The target was a STAS/SEC14 domain-containing protein from Pseudomonadota.

Target sequence: MPAEILYRKDPEGLVFIYTGDVIGADIIGVNDKIADQKDCTYQISDFSRANSIKITPKELHRIAIQDCSIPEQYKLEKMAIIGNKAKYARLVDLYYTFAEIWVGKQRQYETRTFDTIEEANEWIGLK

Starting minibinder sequence: DIEEQLSKLTMDDQKSDSKPGFSKGQTEKRFKFKDKDGEDYVLIIKLDKNRKPTIAVKPASEQ

The two are predicted to dock like this:
Amino acid sequence: MPAEILYRKDPEGLVFIYTGDVIGADIIGVNDKIADQKDCTYQISDFSRANSIKITPKELHRIAIQDCSIPEQYKLEKMAIIGNKAKYARLVDLYYTFAEIWVGKQRQYETRTFDTIEEANEWIGLK
Amino acid sequence: DIEEQLSKLTMDDQKSDSKPGFSKGQTEKRFKFKDKDGEDYVLIIKLDKNRKPTIAVKPASEQ
Repeated sequence: MPAEILYRKDPEGLVFIYTGDVIGADIIGVNDKIADQKDCTYQISDFSRANSIKITPKELHRIAIQDCSIPEQYKLEKMAIIGNKAKYARLVDLYYTFAEIWVGKQRQYETRTFDTIEEANEWIGLK
Repeated sequence: DIEEQLSKLTMDDQKSDSKPGFSKGQTEKRFKFKDKDGEDYVLIIKLDKNRKPTIAVKPASEQ
């Protein structure tokens, strides 16, 4: 599994760091391994160190469903995706499109994409 | 059925010239992908008159 999972405190959050040649199954698998993280206020998925990212539309659909199935009573407020925005813009577009049609109108957290961890930390409010 | 239709598509060319998600008033999005044999397909995502989504995967030549 090419992802490292880090748990942070003050505030509580999850960081996933992907390396190597990442496929959609890796992301699906990481999402399946997360125990109930009801108190985490943010998640960061960092792909900036990946050598490649190859996600099929079917896999991306599954990932969007996983993200949209996070219970409303959890404290998640912000989800950051870090990677080459220009290179993966189409993939990001399809992800947001799948998420929009699955949730309808009721995701209680905001998702944004960034080129760097520094930008993501600033958005979330981390030092 | 949706996953079965999507299973035809593989990862492809990366460029995008559209904004993420549906824009104001937009009811259809199209994404071009290739199948495993390199043939071009179009993934079509629509919102019908009741705002319910439909997904179709069609050969690009049938546009």

All structures and binding effects described here were predicted by a model, not measured experimentally.

The first variant, E3P with F31K, ranked far worse than the starting design, which remained the baseline. Binder Glu3, in the helix, had formed a salt bridge with target Arg62, and binder Phe31, in the first strand, had rested against target Asp93 and Leu94. The variant could not be placed reliably on the target. Proline can disturb a helix and lysine suits a nonpolar contact poorly, so either substitution could have been responsible.

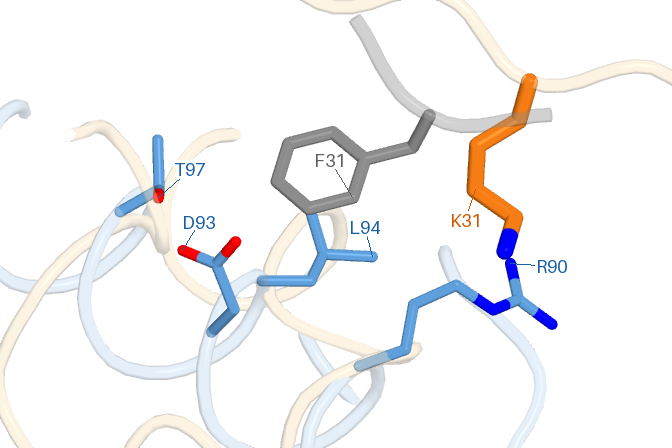
F31K with the variant overlaid on the earlier pose, showing the old side chain in gray, the new one in orange and target Arg90, Asp93, Leu94 and Thr97 in blue. Each close-up shows one of several predicted models, with close polar atoms joined by dashes; the discussion ignores those that don't recur across predictions.

With L9F, the design came out behind in the prediction. Both leucine and phenylalanine at this loop position contacted target Pro57. Elsewhere, binder Phe22 lost its backbone hydrogen bond to target Glu100, and binder Lys29 lost contact with target Thr97, suggesting an indirect cost of the larger side chain.

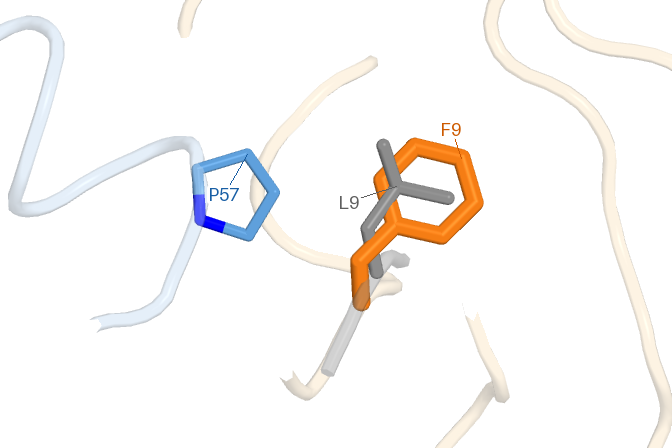
L9F beside target Pro57.

Combining L6H and F33W ranked far worse. Binder Leu6, in the helix, had lain against target Pro57, Lys58, His61 and Phe98, and binder Phe33, in the first strand, against target Pro57, Arg90 and Leu94. No dependable binding arrangement emerged. The polarity of histidine or the bulk of tryptophan may have suited these largely nonpolar contacts poorly.

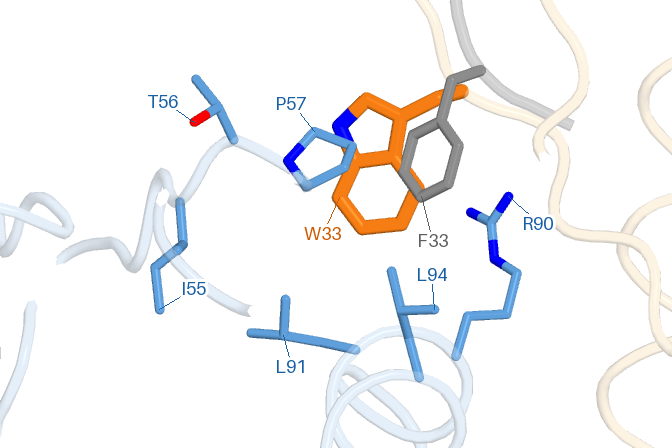
F33W among target residues including Pro57, Arg90, Leu91 and Leu94.

K15E with F33L made the modelled interaction much stronger, and this variant became the baseline. In the binder loop, Lys15 had only grazed target Arg90, whereas Glu15 lay against target Ala86. Binder Leu33 kept target Pro57 but gave up Arg90 and Leu94, which binder Met11 now contacted. Binder Asp13 also reached target Lys87, although binder Leu6 and Leu9 lost contacts. The smaller leucine may have made room for Met11, and the charge reversal may have suited the basic target surface nearby; neither substitution was tested alone.

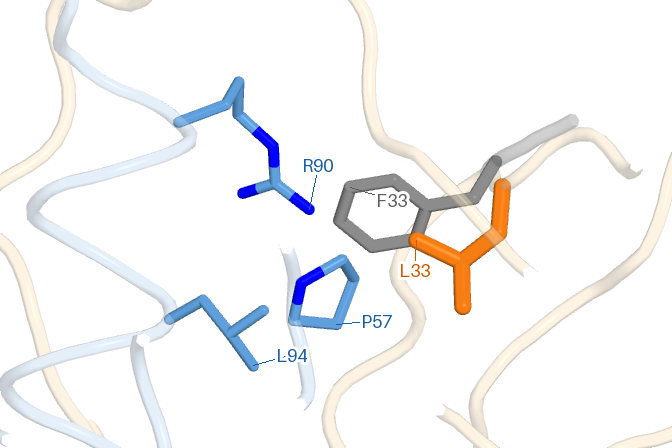
F33L with target Pro57, Arg90 and Leu94.

A variant carrying L9H and E15A fell far behind in the prediction. Binder His9, like leucine, made only marginal contact with target Thr56 and Pro57, while binder Ala15 largely lost target Ala86. Neighbouring binder residues Asp13 and Gln14 lost their packing against target Lys87 and Arg90, respectively. Glu15 may have helped position this loop, though an effect of the histidine could not be excluded.

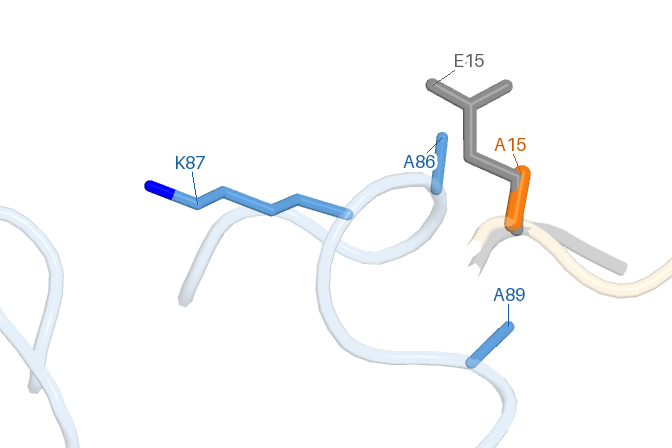
E15A near target Ala86, Lys87 and Ala89.

L9F, now made in the design containing Glu15 and Leu33, ranked better and joined the baseline. Binder Phe9 hardly reached target Thr56 and Pro57, so its own contacts did not explain the gain. Binder Leu6 regained target His61, and binder Met11 exchanged target Leu94 for Pro57. Given its earlier outcome, the value of this substitution appeared to depend on the surrounding binder residues.

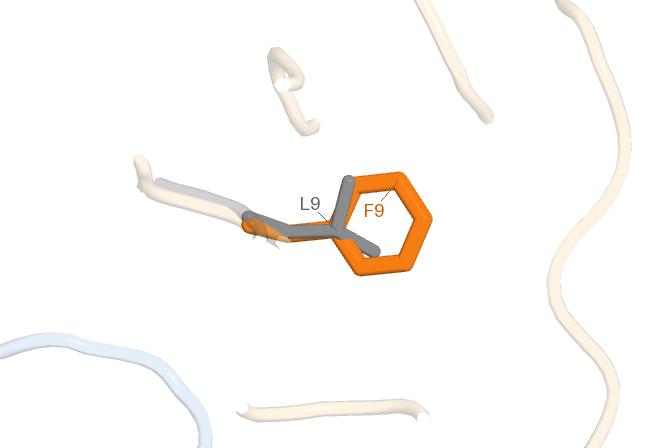
L9F, with no target residue near enough to be drawn.

The modelled interaction became much weaker with T10W and D13E. In the binder loop, Trp10 lay against target Lys54 and Thr56, but Glu13 largely lost the contacts that aspartate had made with target Lys87 and Tyr88. The binder shifted on the target, and its Glu3 and Leu6 lost target Arg62 and His61, respectively. Accommodating one or both larger side chains may have displaced the helix.

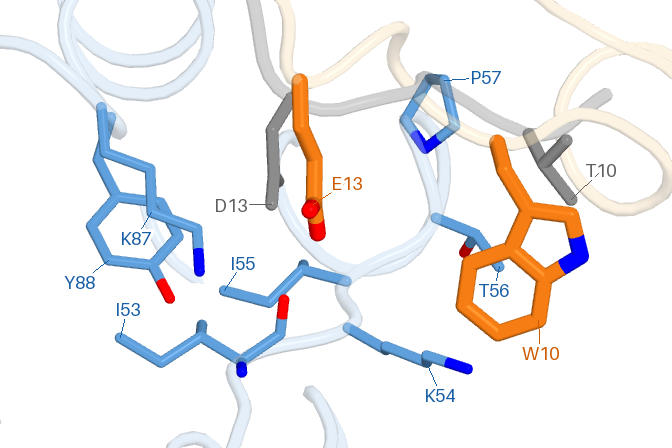
D13E and T10W with target residues including Lys54, Thr56, Lys87 and Tyr88.

I2N together with P20R ranked far worse. Binder position 2, in the helix, remained peripheral. Binder Pro20, in a loop, had sat against target Val92, Asp93 and Tyr96. Arginine kept only Tyr96 of these, adding a salt bridge to target Glu100 and a hydrogen bond to the backbone of target Thr111, but it approached the positively charged target Arg107. Repulsion, lost proline rigidity or the helix's lost contacts with target His61 may have outweighed the new bonds.

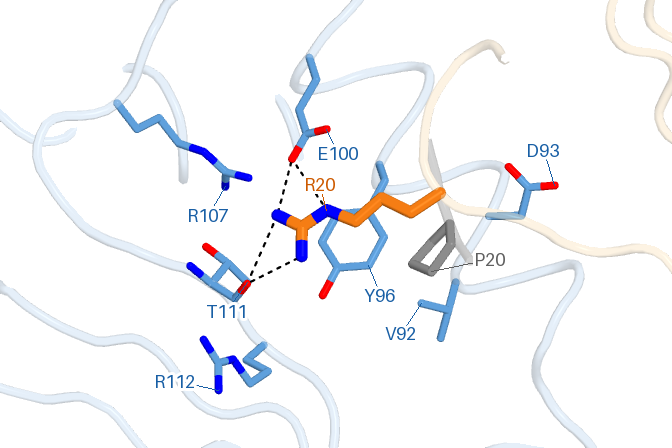
P20R with target residues including Tyr96, Glu100, Arg107 and Thr111.

F9I came out behind the baseline in the prediction. Binder Ile9 contacted target Pro57 more closely than phenylalanine had, and binder Asp12 gained a salt bridge to target Arg90. However, binder Glu3 lost its hydrogen bond and packing with target His61, and binder Asp13 lost target Tyr88. These losses plausibly mattered more than the gains.

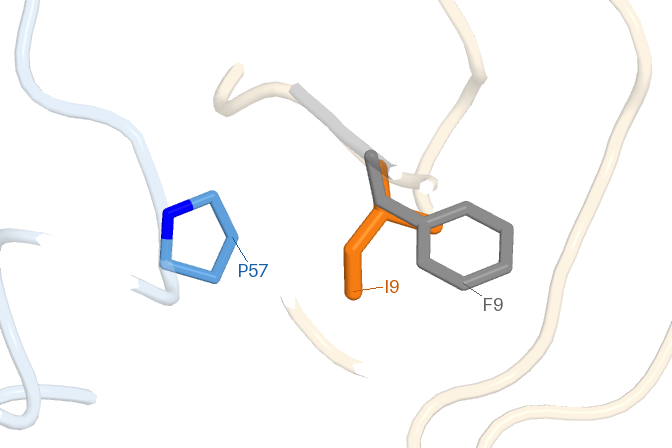
F9I next to target Pro57.

D13A weakened the modelled interaction. Binder Asp13 had contacted target Lys87 and Tyr88; alanine contacted Tyr88 and Leu91 and formed backbone-to-backbone hydrogen bonds with target Ala89 and Arg90. Meanwhile, binder Gln14 and Ser16 no longer packed against Arg90. The new bonds apparently did not compensate for these losses and the removal of a negative charge beside basic target residues.

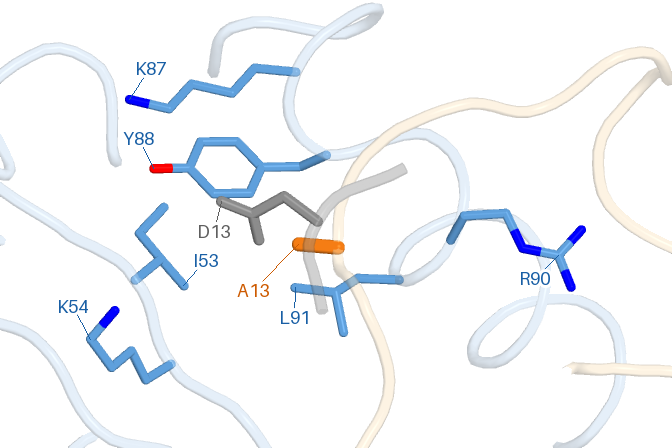
D13A among target residues including Lys87, Tyr88, Arg90 and Leu91.

Pairing D13Q with L47M left the ranking essentially unchanged, and the baseline was retained. Binder Gln13 kept target Tyr88 and traded contact with Lys87 for a hydrogen bond to the backbone of target Ile53. In another binder loop, Met47 lay against target Glu100 and Ile101, where leucine had only brushed Ile101. The two effects may have been small or may have cancelled.

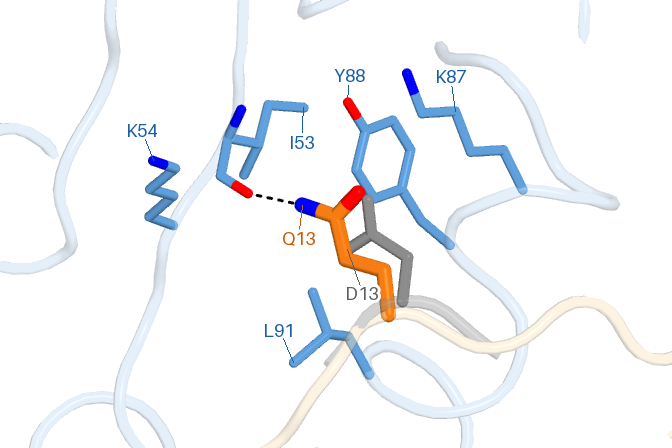
D13Q with target Ile53, Lys54, Lys87, Tyr88 and Leu91.

The combination of E3D, D13Q and L33A ranked far worse. The shorter binder Asp3 kept the hydrogen bond to target His61 but lost the salt bridge to Arg62. Binder Ala33 lost target Pro57 and made no lasting contact, while binder Gln13 retained target Lys87 and Tyr88. Because D13Q had been tolerated alongside L47M, shortening the side chain at position 3, position 33 or both was the likelier cause.

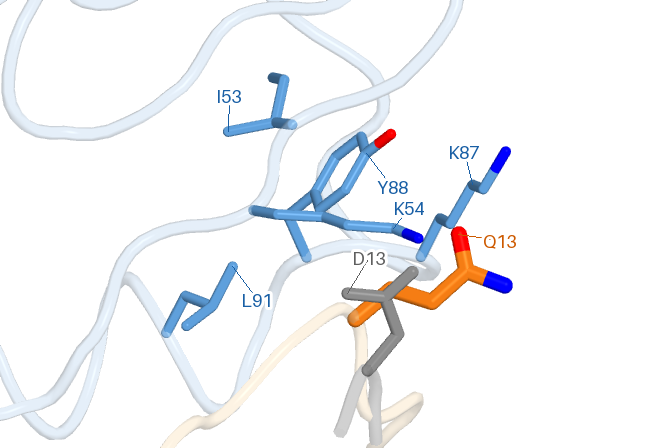
D13Q near target residues including Lys87 and Tyr88.

With S16V, R30E and I55L, the variant came out behind in the prediction. Binder Val16 in the loop and Glu30 in the first strand preserved, respectively, the packing and backbone hydrogen bond with target Arg90. In the third strand, binder Leu55 contacted target Trp102 instead of Ile101. Binder Gln14 also lost its backbone hydrogen bond with Arg90. Either change in contacts could have contributed, but no single substitution could be blamed.

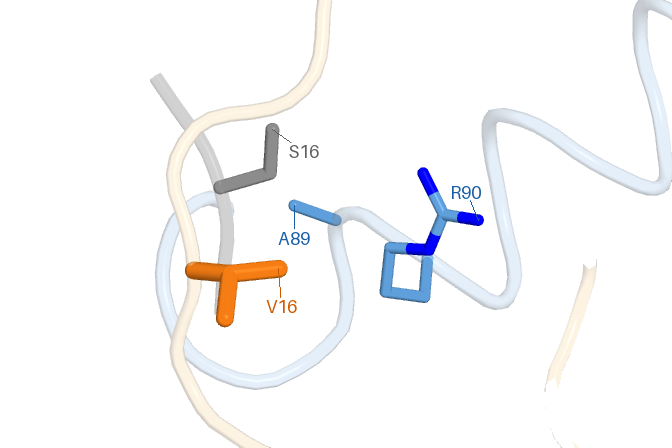
S16V beside target Ala89 and Arg90.

F9L with F31Y gave a weaker modelled interaction. Binder Tyr31 formed hydrogen bonds to target Asp93 and Thr97 but lost the packing that phenylalanine had made against Arg90 and Thr97. Binder Leu9 settled against target Pro57 while binder Glu3 lost target His61. The same pattern had accompanied F9I, so the tyrosine was not necessarily responsible.

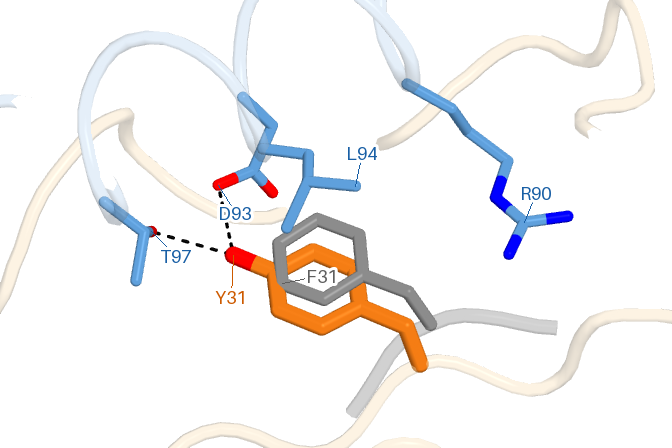
F31Y with target Arg90, Asp93, Leu94 and Thr97.

The single substitution F22R ranked far worse. Binder Phe22, in a loop, had lain across target Thr97 and Glu100 and made a backbone hydrogen bond to Glu100. Arginine held no stable contact, despite being opposite in charge to that glutamate, and binder Asp13 and Gln14 also lost contacts. The aromatic ring probably anchored the loop against the target helix.

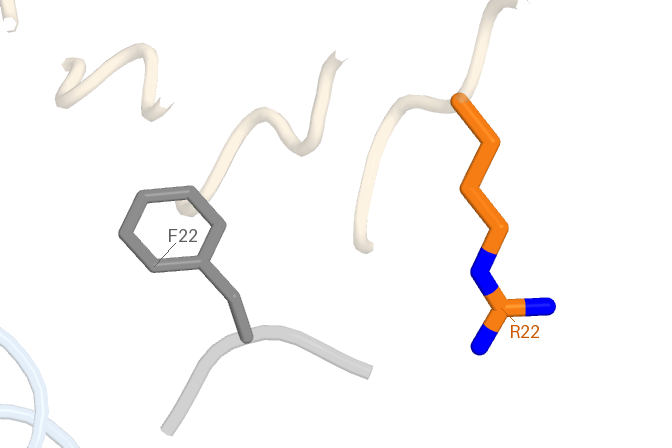
F22R with the earlier binder overlaid on the new pose and no target residue close enough to be drawn.

Q14E, K32L and L47K together came out ahead in the prediction and were kept. Binder Glu14 still lay against target Arg90, with a salt bridge replacing glutamine's backbone hydrogen bond. Binder position 32, in the first strand, had no persistent target contact before or after, and binder Lys47 only skimmed target Glu100 and Ile101. Binder Met11 moved from target Pro57 to Leu94, and binder Ile55 gained target Phe98. The salt bridge was a plausible source of the gain, although its effect was not isolated.

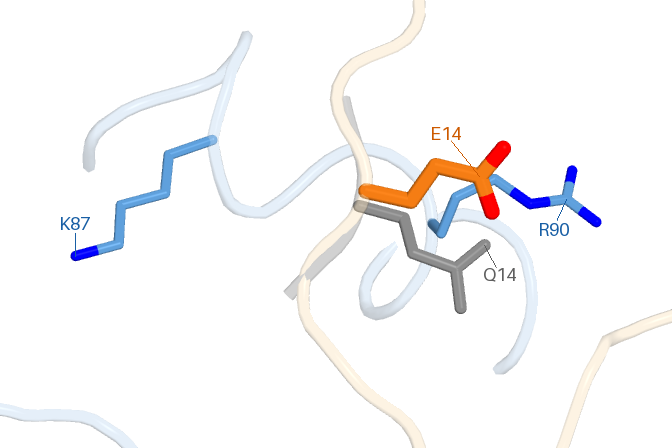
Q14E near target Lys87 and Arg90.

This variant was the best design overall. It carried L9F, Q14E, K15E, K32L, F33L and L47K, ranked far better than the starting design and had a confidently predicted interface.

Final minibinder sequence: DIEEQLSKFTMDDEESDSKPGFSKGQTEKRFLLKDKDGEDYVLIIKKDKNRKPTIAVKPASEQ

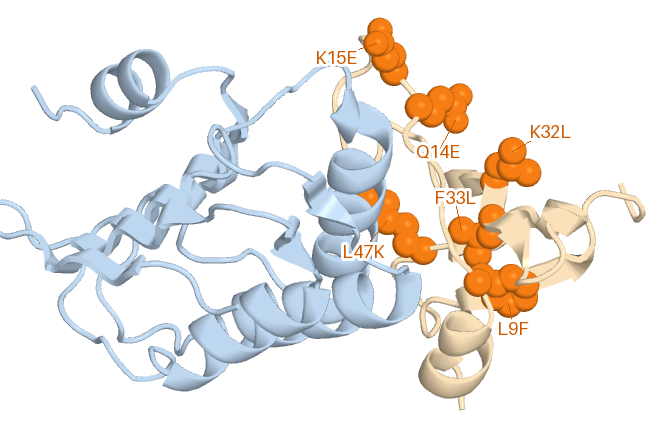
The whole final complex, with the target in pale blue, the binder in pale orange and side chains that differ from the start as orange spheres.

Overall, the predictions favored nonpolar binder side chains along the target's helical surface: Leu6 and Leu33 at target Pro57, Met11 at target Leu91 and Leu94, Phe31 and Leu43 at target Leu94, and Ile45 and Ile55 at target Phe98 and Ile101. Binder Pro20 covered target Tyr96, and the clearest single-substitution evidence supported an aromatic Phe22 against target Thr97 and Glu100. Around this core, the predictions favored acidic binder residues facing basic target residues, with Glu3 reaching target Arg62, and Asp13, Glu14 and Glu15 lying along the segment bearing target Lys87 and Arg90. Binder position 33 fared best with a medium-sized leucine, and Phe9 helped only once Glu15 and Leu33 were present.

The predictions disfavored arginine at binder position 22, alanine at 13 and isoleucine at 9. Combined substitutions also argued, less certainly, against proline or aspartate at 3, histidine at 6, tryptophan at 10, arginine at 20, lysine at 31 and very small or very large residues at 33. Added hydrogen bonds and salt bridges generally did not improve the ranking when established contacts, such as those with target His61, were lost.